Designing a nanobody against a Frankiaceae THIF-type NAD/FAD binding fold domain-containing protein

The surface that this nanobody covers is made of short stretches of helix, strand and loop, rich in arginines and acidic side chains. It belongs to a THIF-type NAD/FAD binding fold domain-containing protein from Frankiaceae. Every structure and outcome here comes from a model that predicts and scores the interface, and none has been confirmed by experiment.

Target sequence: MAAGDQLAGGRPATAARPGRYDRQLGIPGFGPAAQERLRRATVLVAGIGGVGGAAATYLAAAGVGRLVLVHPGPLEEPDLNRQTLMRPEWIGGSRVACAEQTLRAHHPGVEIVTFDRELAKLPELGQLVGEADVVVDARHNFPDRYRLNDLCVASRTPAVIAAMNATEGNVLVVEPGTPCLRCVFTEGDPSWEPLGFTVLGAVSGLAGCLAATEAIKIIARFGEPASGRLLQYDLWDMDFQSLRVRRDPACPTCAELTGAGAEEPT

Starting nanobody: QVQLQESGGGLVQAGGSLRLSCTTSGFYSDDYTFSWFRQAPGEEREFVGRIRDNYDEPRYADSVKGRFTISRDNAKNTFYLQMNSLKTEDTAVYYCAASERRSNERYWGQGTQVTVSS

Predicted complex (target, then binder):
Amino acid sequence: MAAGDQLAGGRPATAARPGRYDRQLGIPGFGPAAQERLRRATVLVAGIGGVGGAAATYLAAAGVGRLVLVHPGPLEEPDLNRQTLMRPEWIGGSRVACAEQTLRAHHPGVEIVTFDRELAKLPELGQLVGEADVVVDARHNFPDRYRLNDLCVASRTPAVIAAMNATEGNVLVVEPGTPCLRCVFTEGDPSWEPLGFTVLGAVSGLAGCLAATEAIKIIARFGEPASGRLLQYDLWDMDFQSLRVRRDPACPTCAELTGAGAEEPT
Amino acid sequence: QVQLQESGGGLVQAGGSLRLSCTTSGFYSDDYTFSWFRQAPGEEREFVGRIRDNYDEPRYADSVKGRFTISRDNAKNTFYLQMNSLKTEDTAVYYCAASERRSNERYWGQGTQVTVSS
């Protein structure tokens, strides 16, 4: 036992204080360089509901320096079963403003930018995607997902696409050269859209945590992102699968960006 | 007041090269992302590439990767877009942009026309 343990109620005055990120710095392959990459990064989180809220929570906790949050409209009572960044006294207020307040309170060093706007009505979206290091797609409809997918592919911005319905979840990681959303779901998939929007909050939370983890791996350059694979799970029976997916040679988004007929350096 | 001014646009034959300049002034921090965008008639403004503080590698849109290079001369407060192996599809008005990290303030130049003839 060091003498310092007996001198003060809690900490010796001369002892080094633990840093906020000490526990993650020790992960093999992580270290201070990975932490600095996180600090310099911007992540665009499209949707700040149960999926996007969980993702934003752990992106901020890991030390991602800047979050751009996009979500329209006011907080409503049914949101509270999964939108853990929100408080009941904030019902009627802007969801993104409420999320910002909570995130800043826990992580005062994070820079947060909010857009209380539908994606379809956000003219800056292309600039935001091009400037982001990673986009987390936590939307709940394919028109928004396809627009984000197309912008990310064109800008070579990595995307983590997370979806859930009831007890099921899906995560797809898109990086330059890997299958994009349109390769996997050419015309959408009704099972990815709300059917009266049944959701158990913990299931959406898992999707958000998986999305945050994939974004962190991409930014911090540790581990292996799940690019080229579709992660699927159903927590009804705890079924987890990782399916290899392939680029569609006829994909309307990515087939011609790397296709023949144009000289393309690698 | 932050200002950006593009120059160097013009007419060039396919296969040729052109260098655009973006002169900057009025910056109040040292934490900006510098970007190039372009807009062809009847199309939305398209991301071309970006660079930050020389700490990170530049990133380029898929359509220009390997042909275009962004660089910066801090002494002249200028950043550049070197465009090689130009194609008629590169015809557009090119805009430089700067985005200040902490405030999310965005600044645009007025654009410079690049026309690539066959």

Residues are numbered sequentially along each chain, without an antibody numbering scheme. Each round mutates the nanobody and compares it with the parent sequence, the best design so far.

1. The mutation R50S replaces a CDR2 arginine that forms a salt bridge with target D133 and a hydrogen bond to the backbone of target G130. The modelled interface deteriorates sharply, and the parent sequence stays. The model finds no reliable placement for the variant; serine is probably too short for these contacts, and it has no charge to offer the aspartate.

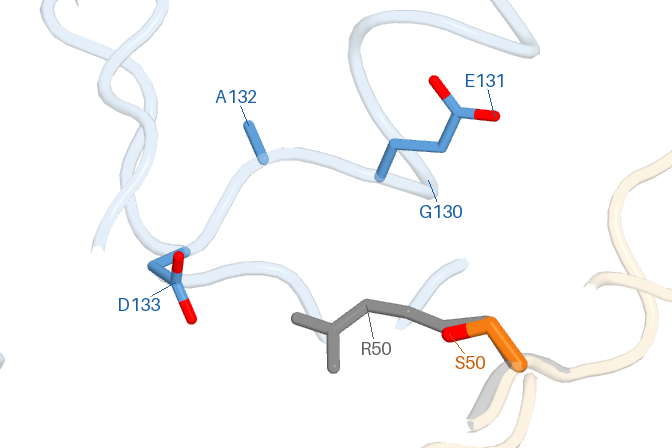
R50S beside target G130 and D133, with the old side chain in gray, the new one in orange and target residues in blue. Dashes in these pictures mark polar contacts in a single prediction; some don't hold up in repeat predictions, and the text doesn't count them.

2. R50K puts lysine in place of the same arginine, the partner of target G130 and D133. This is a far poorer predicted binder and is dropped. Its position on the target is again uncertain. Positive charge alone seems insufficient, perhaps because only arginine's broad guanidinium group can reach both backbone and carboxylate.

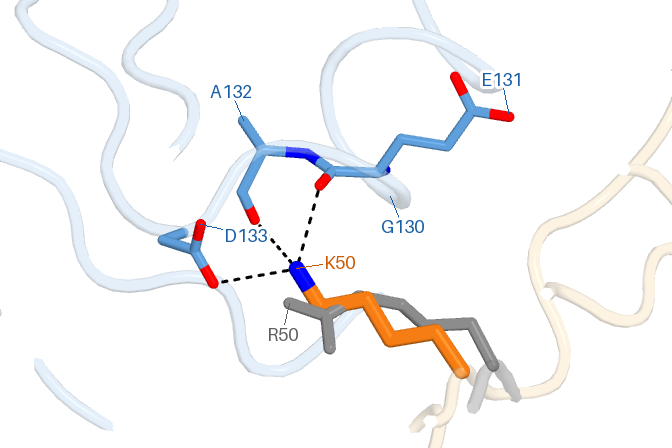
R50K with target residues G130 to D133.

3. R101E reverses the charge of a CDR3 arginine that hydrogen bonds to the target backbone at R39 and A41, lies against target R40 and R66, and bonds to R66 through its own backbone. The variant is inferior by the score and is set aside. Glutamate forms a salt bridge with target R40, which apparently does not repay the lost hydrogen bonds and packing.

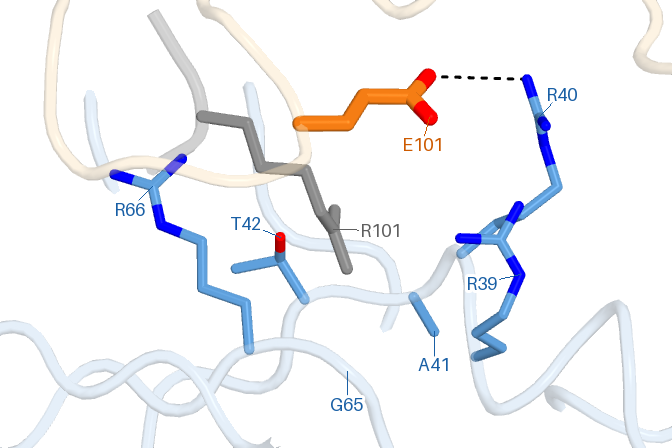
R101E among target R39, R40, A41 and R66.

4. S99Y enlarges a CDR3 serine that only grazes target R66, Q127 and E131. The mutation is predicted to be harmful, so serine stays. Tyrosine rests against target R66 and hydrogen bonds to it, while binder D53 gains a salt bridge with target R40 and binder R102 leaves target E111. These contacts do not readily explain the decline.

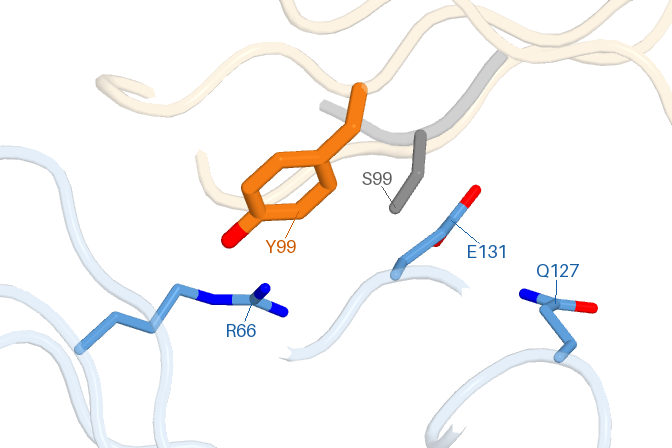
S99Y near target R66, Q127 and E131.

5. Y55Q and D56Y arrive together in CDR2, where Y55 leans on target R40 and D56 sits near the like charge of target D133. By the model, the double mutant is much less likely to bind, and neither mutation is kept. There is no trustworthy structure to inspect, and the two effects cannot be separated.

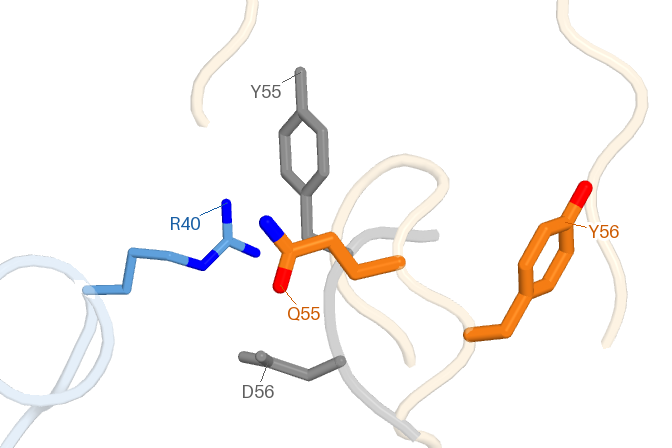
Y55Q and D56Y with target R40.

6. R59V replaces a CDR2 arginine that hydrogen bonds to the target backbone at G130, A132 and S155, bonds to target T157, and lies along R156 and T157. The result is far inferior by the score and is discarded. The model cannot settle on a binding arrangement, plausibly because a short, nonpolar side chain can make none of those hydrogen bonds.

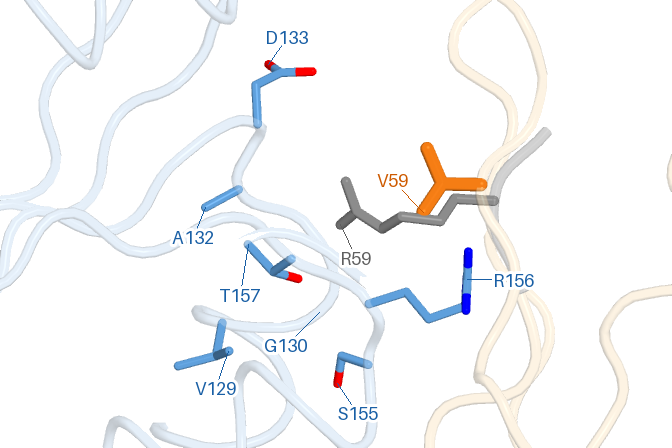
R59V among target G130, A132, S155, R156 and T157.

7. S99L changes the CDR3 serine that lightly brushes target R66, Q127 and E131. The modelled interface improves, and L99 enters the parent sequence. Leucine settles against target R66. Binder R102 loses target E111, as it does with tyrosine, so that loss does not distinguish the two. The site may suit a medium aliphatic side chain better than a large, rigid ring.

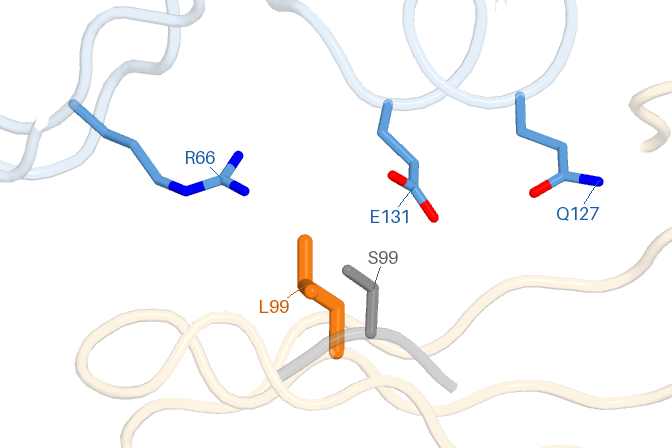
S99L near target R66, Q127 and E131.

8. R59T puts a small polar residue where arginine hydrogen bonds to target T157 and the backbone of G130, A132 and S155. It is predicted to be very harmful, and arginine remains. No dependable complex emerges. Threonine has a hydroxyl yet fares like valine, which suggests that the position needs arginine's reach and its spread of hydrogen bond donors.

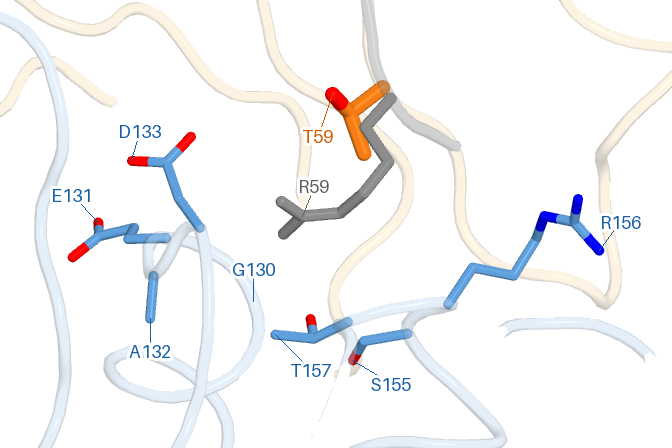
R59T with target G130, A132, S155 and T157.

9. R52K alters another CDR2 arginine, which forms a salt bridge with target D133 and a hydrogen bond to the backbone of target R40. The variant is a better predicted binder and becomes the parent sequence. Lysine keeps both interactions, and binder N104 now touches target E111. An amine seems to be enough here, unlike at position 50, though the contacts leave the source of the gain unclear.

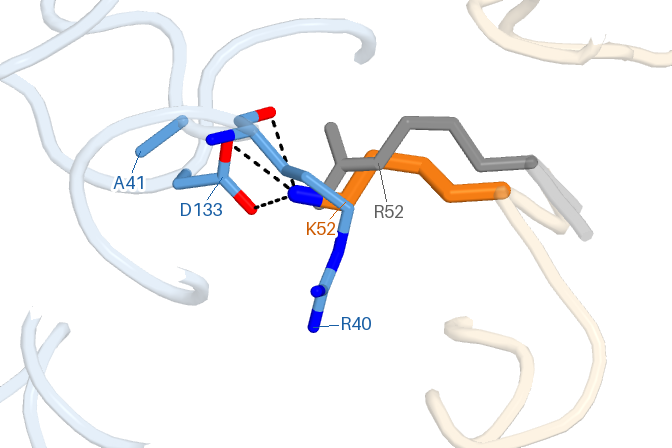
R52K with target R40, A41 and D133.

10. S103I puts a branched, hydrophobic residue in place of a CDR3 serine in marginal contact with target E111. The modelled interface is essentially unchanged, and the parent sequence stays. Isoleucine makes equally little contact, so this side chain probably contributes little.

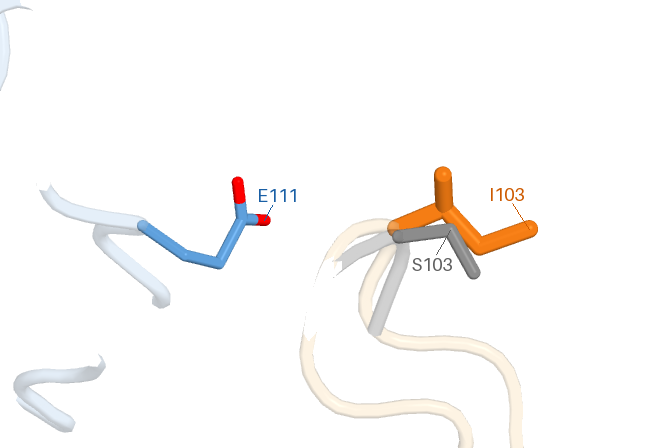
S103I beside target E111.

11. R50S is now paired with N104D. Binder R50 forms a salt bridge with target D133, lies against target E131 and bonds to its backbone; N104, in CDR3, hydrogen bonds to target R66 and touches E111 and V113. The pair gives a far poorer predicted binder and is dropped. The model cannot place it reliably. Given round 1, R50S could account for the whole decline, leaving the effect of N104D unknown.

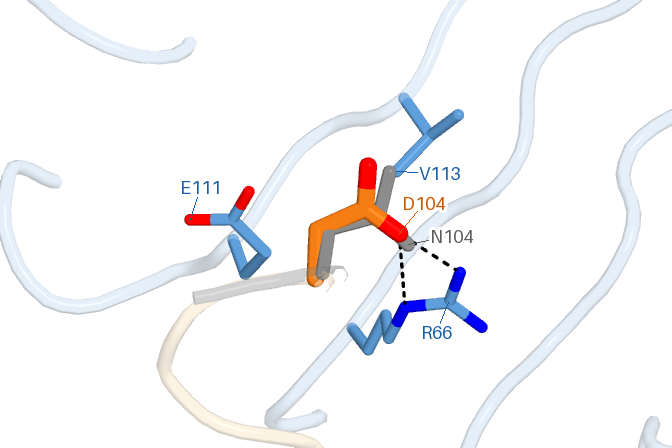
N104D among target R66, E111 and V113.

12. N104S shortens the asparagine that bonds to target R66 and rests on target E111 and V113. This variant is more likely to bind, by the model, and is carried forward. Serine hydrogen bonds to both R66 and E111, so a compact hydroxyl may fit better than an amide between these charged strand residues.

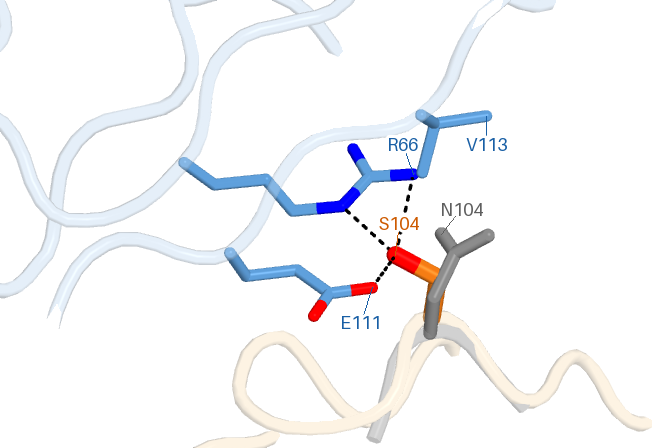
N104S among target R66, E111 and V113.

13. R101S trims the CDR3 arginine, which now lies against target R40 and bonds to its backbone. The modelled interface deteriorates, and arginine is retained. The loop's contacts shift: the backbones of binder S101 and S103 bond to target R66, and binder S104 trades its earlier bonds for a backbone bond to target E111. Binder R106 gains packing with target E131, while binder R59 loses a bond to the backbone of target R156. As with glutamate, the likely cost is the lost grip on the target backbone around R40.

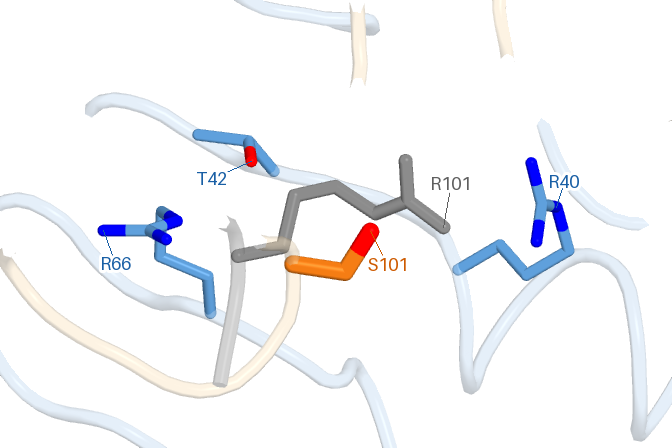
R101S with target R40, T42 and R66.

14. D53Q neutralizes a CDR2 aspartate that forms a salt bridge with target R40. The mutation is predicted to be harmless but brings no clear gain, so it is not kept. Glutamine makes no lasting contact, and binder R59 loses its bond to the backbone of target R156. New links may compensate: binder Y55 with target E36, binder E57 with target R221, and binder R101 with the backbone of target R39.

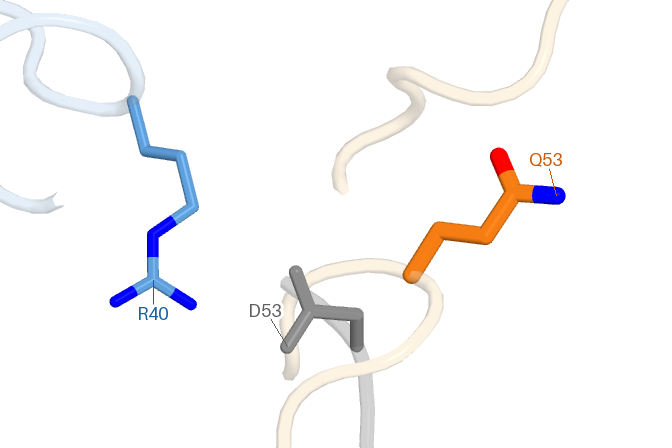
D53Q beside target R40.

15. T33L in CDR1 and Y55D in CDR2 replace residues that have no consistent contact with the target in the parent sequence. Together they are superior by the score, and both are adopted. Leucine lies against target E131, while the aspartate only skims target R40. Binder E57 pairs with target R221, and binder R50 and R101 gain bonds to the target backbone at A132 and R39, respectively. Binder D53 loses its salt bridge with target R40, and binder R59 its bond to the backbone of target R156. Added packing or negative charge near the target's arginines may help, but neither mutation can be credited alone.

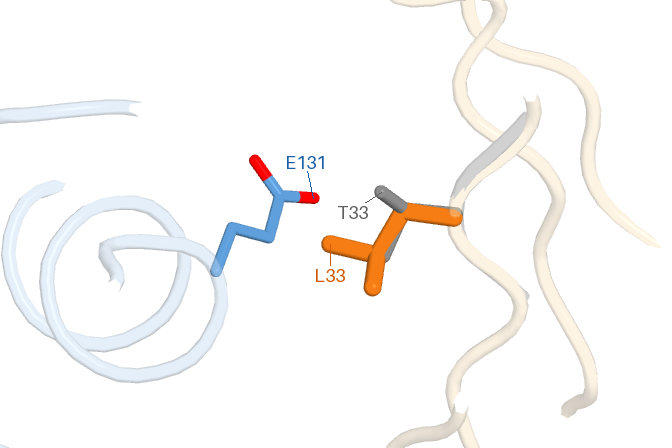
T33L beside target E131.

16. D31E lengthens a CDR1 aspartate that forms a salt bridge with target R39. The variant is about level by the score, and aspartate stays. Glutamate keeps the salt bridge, suggesting that either acid serves. Binder R101 loses contacts with target R39 and A41 and approaches the like charge of target R40, at no evident net cost.

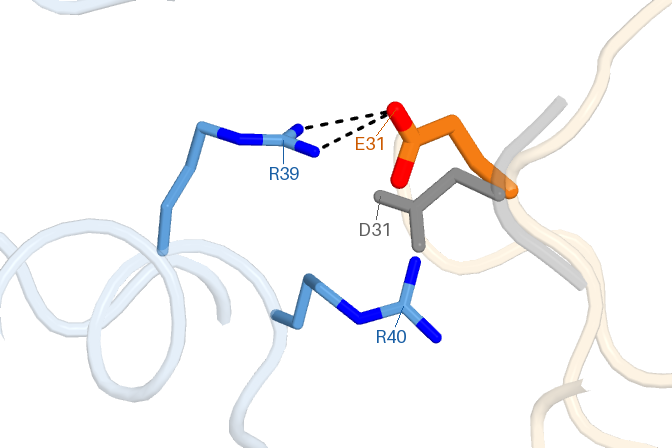
D31E with target R39 and R40.

The best design is the one from round 15. It carries T33L, R52K, Y55D, S99L and N104S, is a far better predicted binder than the starting nanobody, and has a confidently modelled interface.

Final nanobody: QVQLQESGGGLVQAGGSLRLSCTTSGFYSDDYLFSWFRQAPGEEREFVGRIKDNDDEPRYADSVKGRFTISRDNAKNTFYLQMNSLKTEDTAVYYCAALERRSSERYWGQGTQVTVSS

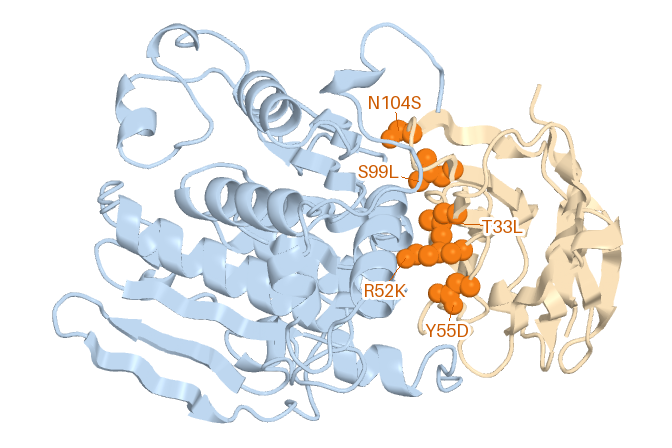
The whole final complex, with the target in pale blue, the binder in pale orange and the side chains that differ from the start as orange spheres.

Above all, the predictions favor arginine at binder positions 50 and 59. R50 joins target D133 to the backbone beside it, and R59 spans the target segments around G130 and S155. Every replacement tried at either position is predicted to be very harmful, even lysine at 50. Arginine is also preferred at 101, where it holds the target backbone from R39 to A41, whereas 52 does better with lysine.

Around this core, the model favors leucine at 99 against target R66 and serine at 104 between target R66 and E111. Binder L33 and D55 are supported only as a pair. Position 31 accepts either acid, and 53 and 103 tolerate the mutations tried. Other contacts remain untested by mutation, including binder F37 and W108 on target Q127, binder F47 on target G130 and S155, and the salt bridges from binder D62 and R106 to target R156 and E131.

The predictions argue against shortening the arginines at 50, 59 and 101, reversing the charge at 101, placing tyrosine at 99, or combining Y55Q with D56Y. They favor long, positively charged hydrogen bond donors that reach the target's exposed backbone, supported by side chains of modest size.